Side-chain preferences of a minibinder against a DUF3108 protein

The target is a DUF3108 domain-containing protein from Aquimarina. Its binding site spans several strands and their adjoining loops, where hydrophobic side chains lie among polar and basic ones. All structures and effects on binding described here are computed, not measured.

Target sequence: MNQKQYISLLMLLIASLSISAQTNTYDILSKKDTLGILKVSKLKEGENLIYNYHVDMKVKLLVNIHMKYTINAKYDRNQLNYASVNNFINGKSHHSSSIKWLDSTYVITTKNKKQQKLNEKISYSGIRLFFDEPTDVKKVFSEYTGHNGSINKINTDIYELTLHNGKKNKYFYDNGELVKANIHNSLIHFDLVLRR

Starting binder, 79 residues in three helices with connecting and terminal loops: EFDDPGFLPADSYADIGLDYLRRIRRKVEGRGDEREIVRRHRQRYLRALRRFLAASDLSEEEQEYYYRRVRERIERETR

A model of the two together, with the target as the first chain:
């Protein structure tokens, strides 16, 4: 094998390694208490972006409320192809939904409801806030509700998401990385803080 | 209907309370004071729920709506 053949083989090997992965862990805090953790990941595999989002937290209400909440999403060429949401409270399903691109429309399926259609293409959703600073984004699709929220830059590296129900979350970036979020769309007001 | 992955509808708080009270009833099954024990724990859960709601971001109107819905369902299903 001559030098040109080794260089060509090496370039093919480099091209075949077009898989990259990012993982981050956030602490879930209410005031000074740690309620749990959020683990997020983004896998780039060619033209596909595969996101995973996993919350594990506990809140005390006479009895323990143990929430396990997951989002799994796949983007193909910067368009949402599929997302699923599962929220379990004390081992019991509280919410389950999915959205899937089929031919020329989205089909949204939720637990105990008929399917819904959405004809608008989706290029940005809630899970992307954890990896892709929304510098040119006006709408954020909620994987949980199936509705869009509006997002605005309110200061350098700070964005405010207004959800469909009017509640507002703030997202704080440092050099493109989400370092903190203030979350107001839950029964308990909490913060996400990037664990270093 | 509240738009939040971490926010529970009233039925979820009712389910949590019912699971708690069913465990209590099972533990004291066959005792002559079973109904009174269940009633006391029902009141204990409902008081805890009211304190929990008071610490939330919900308005007073929303808190009362949640409390009434949970109370009515729990009282109906644990008579």

Each design mutates the incumbent, the best binder so far, and is compared with it.

The first design combines Asp3→Glu, Pro5→Asp and Phe7→Leu in the N-terminal loop, where Pro5 rests on target Tyr144, Asp3 grazes target His164 and Asn165, and Phe7 brushes target Ser186. Predicted affinity is essentially unchanged, and the start remains the incumbent. Glu3 hydrogen-bonds to His164, Asp5 keeps Tyr144, and Leu7 reaches target Met67, Tyr69 and Phe190, with no evident net benefit.

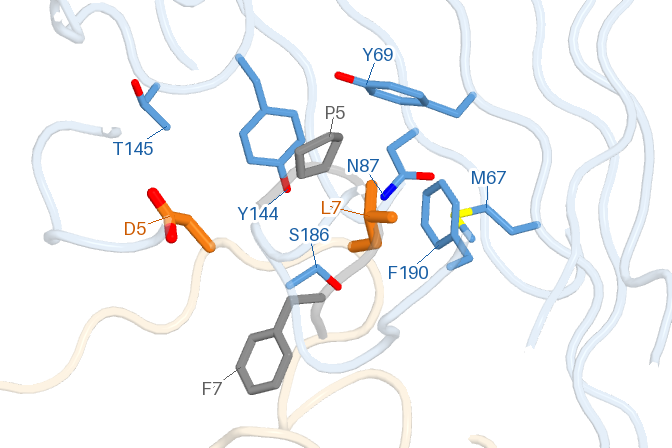
Phe7→Leu and Pro5→Asp near target Met67, Tyr69 and Tyr144, with old side chains gray, new ones orange and target residues blue. Each close-up shows one of several predicted models, with close polar atoms joined by dashes; the text follows the consensus of the predictions, so the two can differ.

Leu8→Lys, Asp15→Arg and Leu49→Ser alter a loop contact with target Ile89, a helix 1 salt bridge to target Lys92 and a helix 2 contact with target Leu61. The set is predicted to impair binding. No reliable pose emerges, though losing two hydrophobic groups and placing a positive charge near Lys92 are plausible costs.

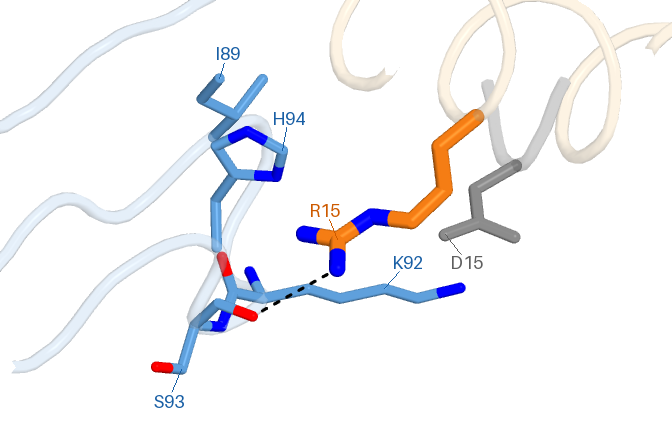
Asp15→Arg beside target Lys92 and His94.

Asp3→Leu and Tyr20→Arg replace the aspartate near target His164 and a helix 1 ring lying against target Leu62 and Val63. This design is expected to be a weaker binder. Its placement is uncertain, but arginine may suit that nonpolar pair poorly.

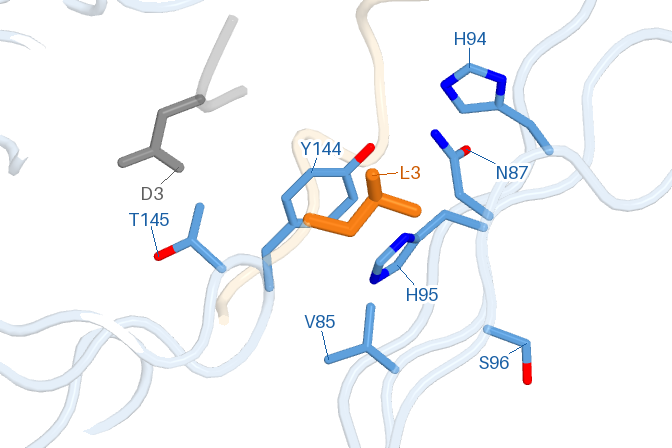
Asp3→Leu, laid onto the earlier design's pose, with target Asn87, His94 and Tyr144.

Tyr20→Ile changes the same ring, alongside Asp4→Gln and Asp57→Leu in the loops. Asp4 skims target Tyr144 and Asn185, while Asp57 meets target His189. Predicted affinity decreases, and without a dependable pose the contacts offer no explanation.

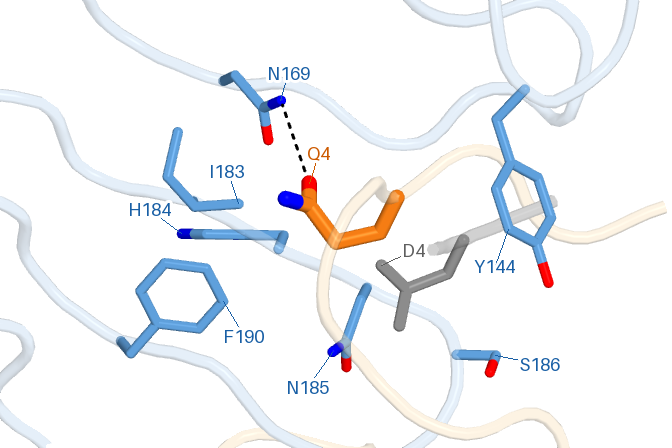
Asp4→Gln near target Tyr144 and Asn185.

Pro9→His changes a loop residue with no steady partner, and Tyr13→Leu a helix 1 residue touching target Leu61 and Leu187. The pair is predicted to improve binding and is carried forward. His9 hydrogen-bonds to target Tyr144, which binder Pro5 leaves, and Leu13 retains Leu187. Either the new bond or the smaller side chain could be responsible.

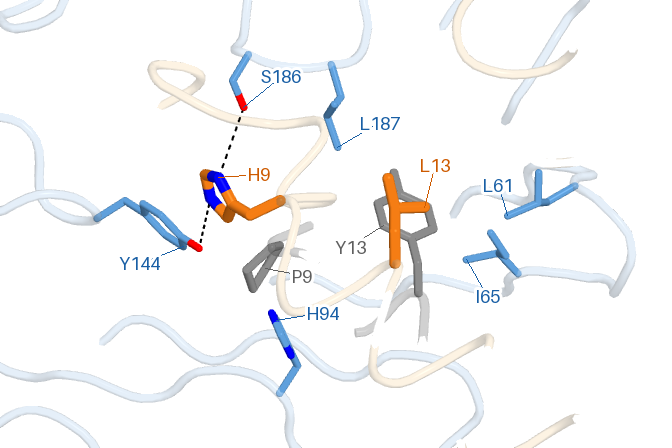
Tyr13→Leu and Pro9→His with target Leu61, Tyr144 and Leu187.

Ile16→Tyr and Glu62→Tyr replace a helix 1 contact with target Ile65 and Ile89 and a helix 3 salt bridge to target Lys167. The design is predicted to bind worse. Tyr16 keeps only Ile65, and Tyr62 has no stable partner, suggesting losses in both nonpolar fit and charge pairing.

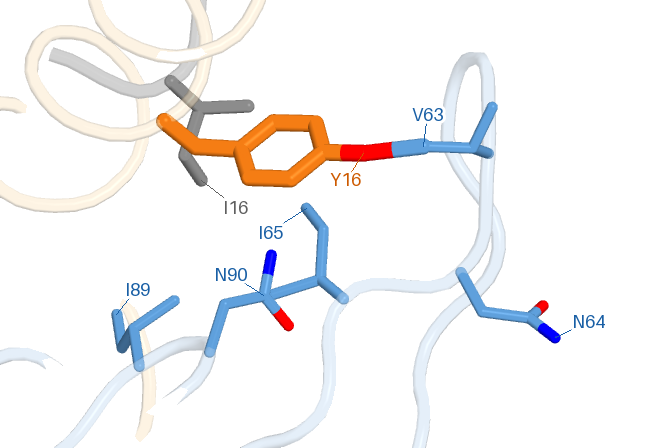
Ile16→Tyr beside target Ile65 and Ile89.

Pro5→Glu and Ser12→Ala act where the incumbent touches target Asn185 and His94, respectively. Predicted affinity increases, and both mutations are retained. Glu5 adds target Thr145 while keeping Asn185, and Ala12 stays against His94. Glutamate's reach may help, as may alanine's tendency to stabilize a helix.

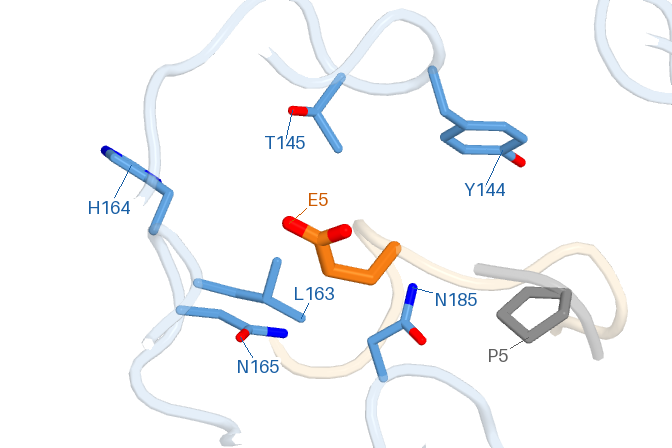
Pro5→Glu near target Thr145 and Asn185, with the old binder laid onto the new pose.

Asp15→Lys and Arg44→Leu replace a hydrogen-bond partner of target His94 and a helix 2 neighbor of target Leu62. Together they are expected to reduce affinity. Leu44 preserves its contact, whereas Lys15 only grazes His94. As with arginine, a positive charge at position 15 may be unwelcome near target Lys92.

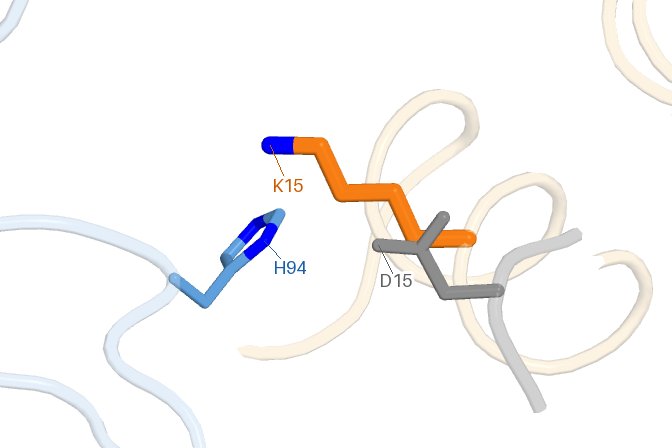
Asp15→Lys beside target His94.

Phe52→Leu and Glu62→Gln alter a helix 2 ring set among target Leu61, Leu187 and Ile188, and the salt bridge to target Lys167. Predicted affinity decreases sharply. Leu52 no longer reaches Leu187, Gln62 has no lasting contact, and binder Leu8 loses target Met67. Reduced hydrophobic coverage and the missing charge probably both contribute.

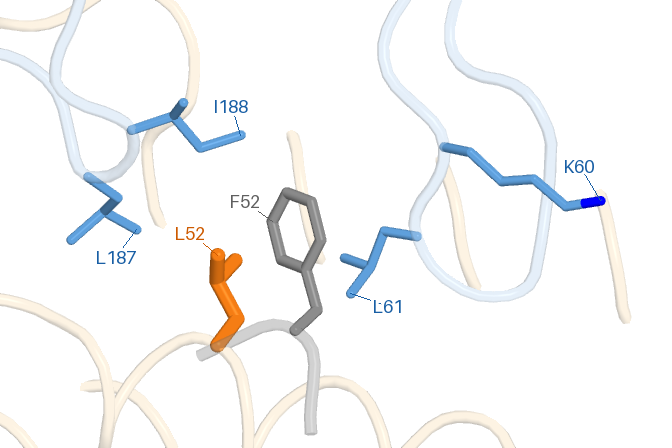
Phe52→Leu among target Leu61, Leu187 and Ile188.

The next design carries Glu5→Asn, Arg44→Tyr and Tyr66→Ile. Glu5 adjoins target Thr145 and Asn185, Arg44 target Leu62, and Tyr66, in helix 3, target Leu187. The result is expected to be a much weaker binder. Asn5 hydrogen-bonds to target Asn165 instead, while the other two keep their partners, so the contacts do little to explain so large a loss.

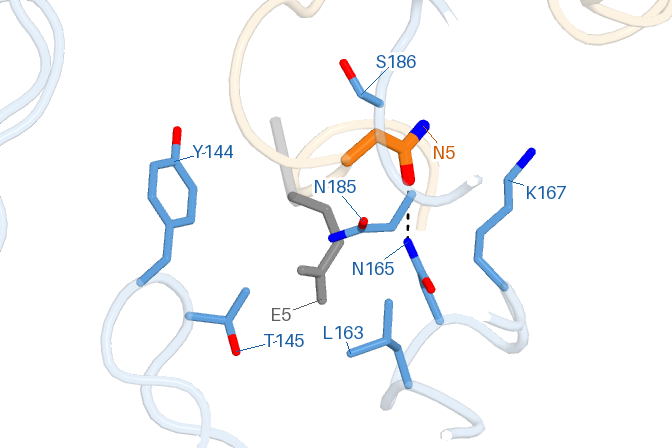
Glu5→Asn near target Thr145, Asn165 and Asn185.

Leu13→Phe enlarges a residue in slight contact with target Leu61, Ile65 and Leu187, while Tyr20→His changes the ring on target Leu62 and Val63. This design is predicted to bind far worse. Phe13 engages its neighbors more fully, but His20 loses Leu62. The smaller, more polar ring may cover that patch inadequately.

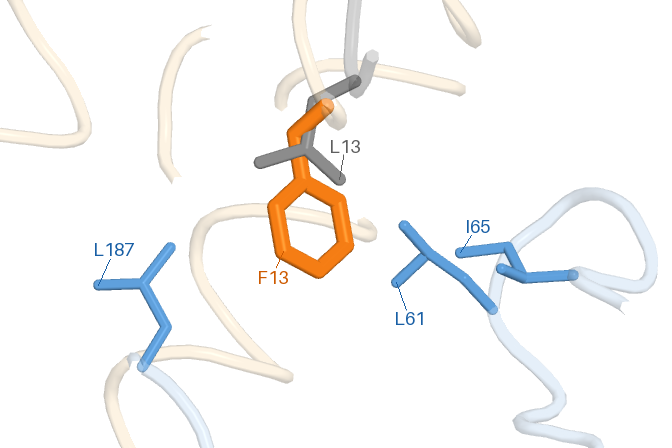
Leu13→Phe among target Leu61, Ile65 and Leu187.

Leu13→Phe recurs with Glu5→Pro, which restores proline where glutamate meets target Thr145 and Asn185. The combination is predicted to impair binding. Pro5 lies against target Tyr144 and Thr145, and Phe13 again sits snugly. Closer contact at position 13 apparently either does not help or cannot offset losing the glutamate.

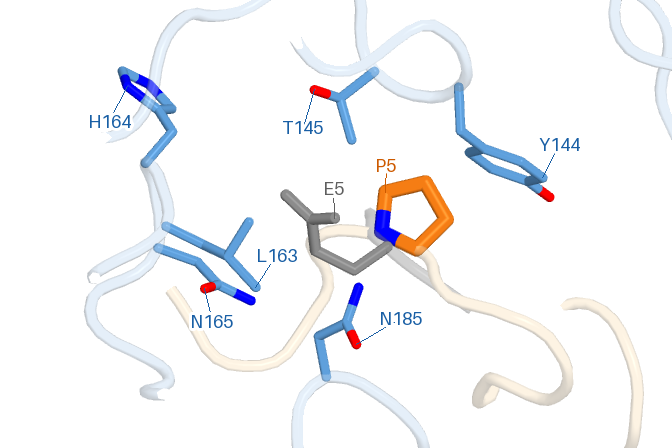
Glu5→Pro near target Tyr144, Thr145 and Asn185.

Glu5→Gly and Leu13→Trp revisit those two sites, joined by Tyr66→Leu at a contact with target Leu187. They are expected to reduce affinity greatly. Trp13 meets target Leu61, Ile65 and Leu187, and the Gly5 backbone bonds to target Tyr144, but Leu66 disengages. Binder Phe7 and Leu8 also lose target Tyr69 and Met67, perhaps because glycine's flexibility or tryptophan's bulk disturbs the loop.

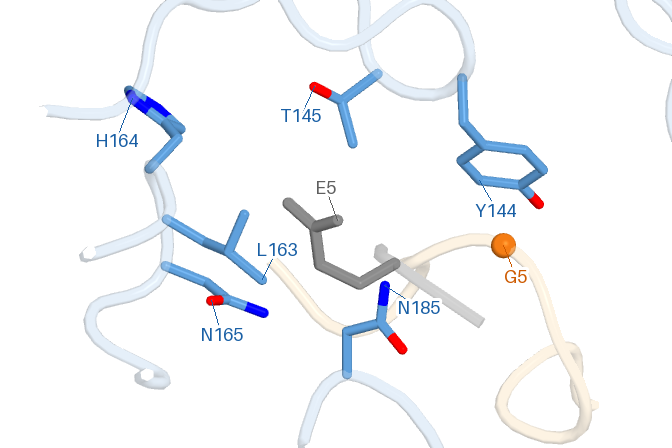
Glu5→Gly near target Tyr144 and Thr145.

Asp3→Lys, Gly6→Tyr and His9→Pro all fall in the N-terminal loop. Here Asp3 has no steady partner, the Gly6 backbone bonds to target Tyr144, and His9 touches target His94. The mutations are expected to enhance affinity, giving a new incumbent. The pose shifts: Lys3 meets target His164 and Asn165, Pro9 brushes target Ile89, and Tyr6 keeps its backbone bond while covering target Lys167, Asn185, Ser186 and Leu187. Binder Glu5 gains a hydrogen bond to His164, and binder Phe7 pairs its backbone with that of Asn185. The added ring plausibly anchors the loop, although its effect is not isolated.

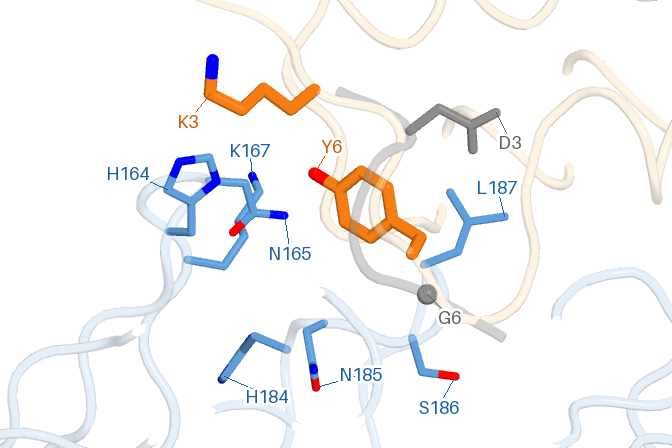
Gly6→Tyr and Asp3→Lys with target His164, Lys167, Asn185 and Leu187.

Glu5→Ile, Asp15→Pro and Ser56→Lys replace residues that, respectively, bond to target His164, bond to target Lys92 and His94, and touch target Leu187. Predicted affinity decreases steeply. Ile5 moves to target Ser186 and Leu187, Lys56 moves to target Ile188, and Pro15 makes no steady contact. Lost polar bonds are a likely cause, and proline may also distort helix 1.

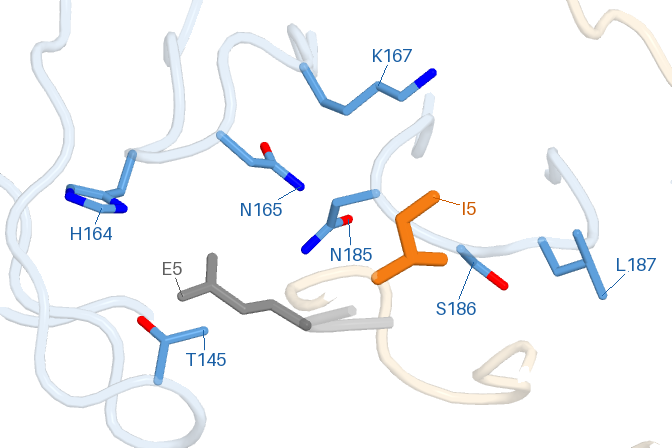
Glu5→Ile with target His164, Ser186 and Leu187.

The best design overall carries Asp3→Lys, Pro5→Glu, Gly6→Tyr, Ser12→Ala and Tyr13→Leu, with position 9 returned to proline. It is predicted to bind far better than the start, through a confidently modelled interface.

Final sequence: EFKDEYFLPADALADIGLDYLRRIRRKVEGRGDEREIVRRHRQRYLRALRRFLAASDLSEEEQEYYYRRVRERIERETR

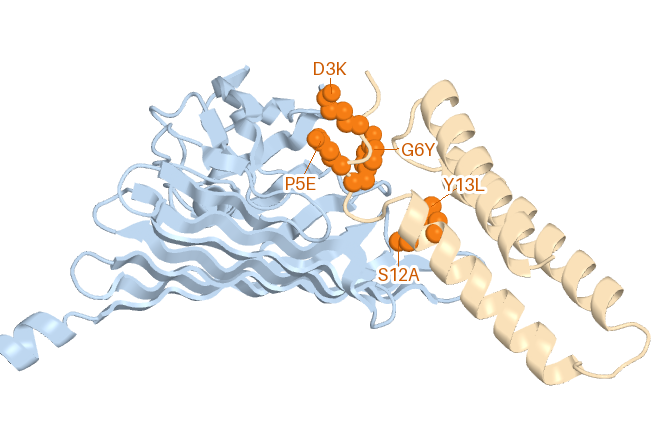
The final complex, with the target pale blue, the binder pale orange and side chains differing from the start as orange spheres.

Because every design changes several residues, preferences at single positions remain inferences. The predictions favor hydrophobic coverage of the target loops bearing Leu61 to Val63, Leu187 and Ile188, supplied by aromatic rings at binder positions 20, 45, 52 and 66. Aliphatic Leu8 and Ile16 of the binder cover the strand surface around target Ile65. Its N-terminal region does best with Lys3, Glu5, Tyr6 and Phe7 near target Tyr144, His164 and Asn185, followed by compact Ala12 and Leu13. Acidic side chains at binder positions 15 and 62 complement target Lys92 and Lys167. The predictions disfavor removing those acids or Glu5, placing a large ring at position 13 or 16, and giving up Tyr20, Phe52 or Tyr66.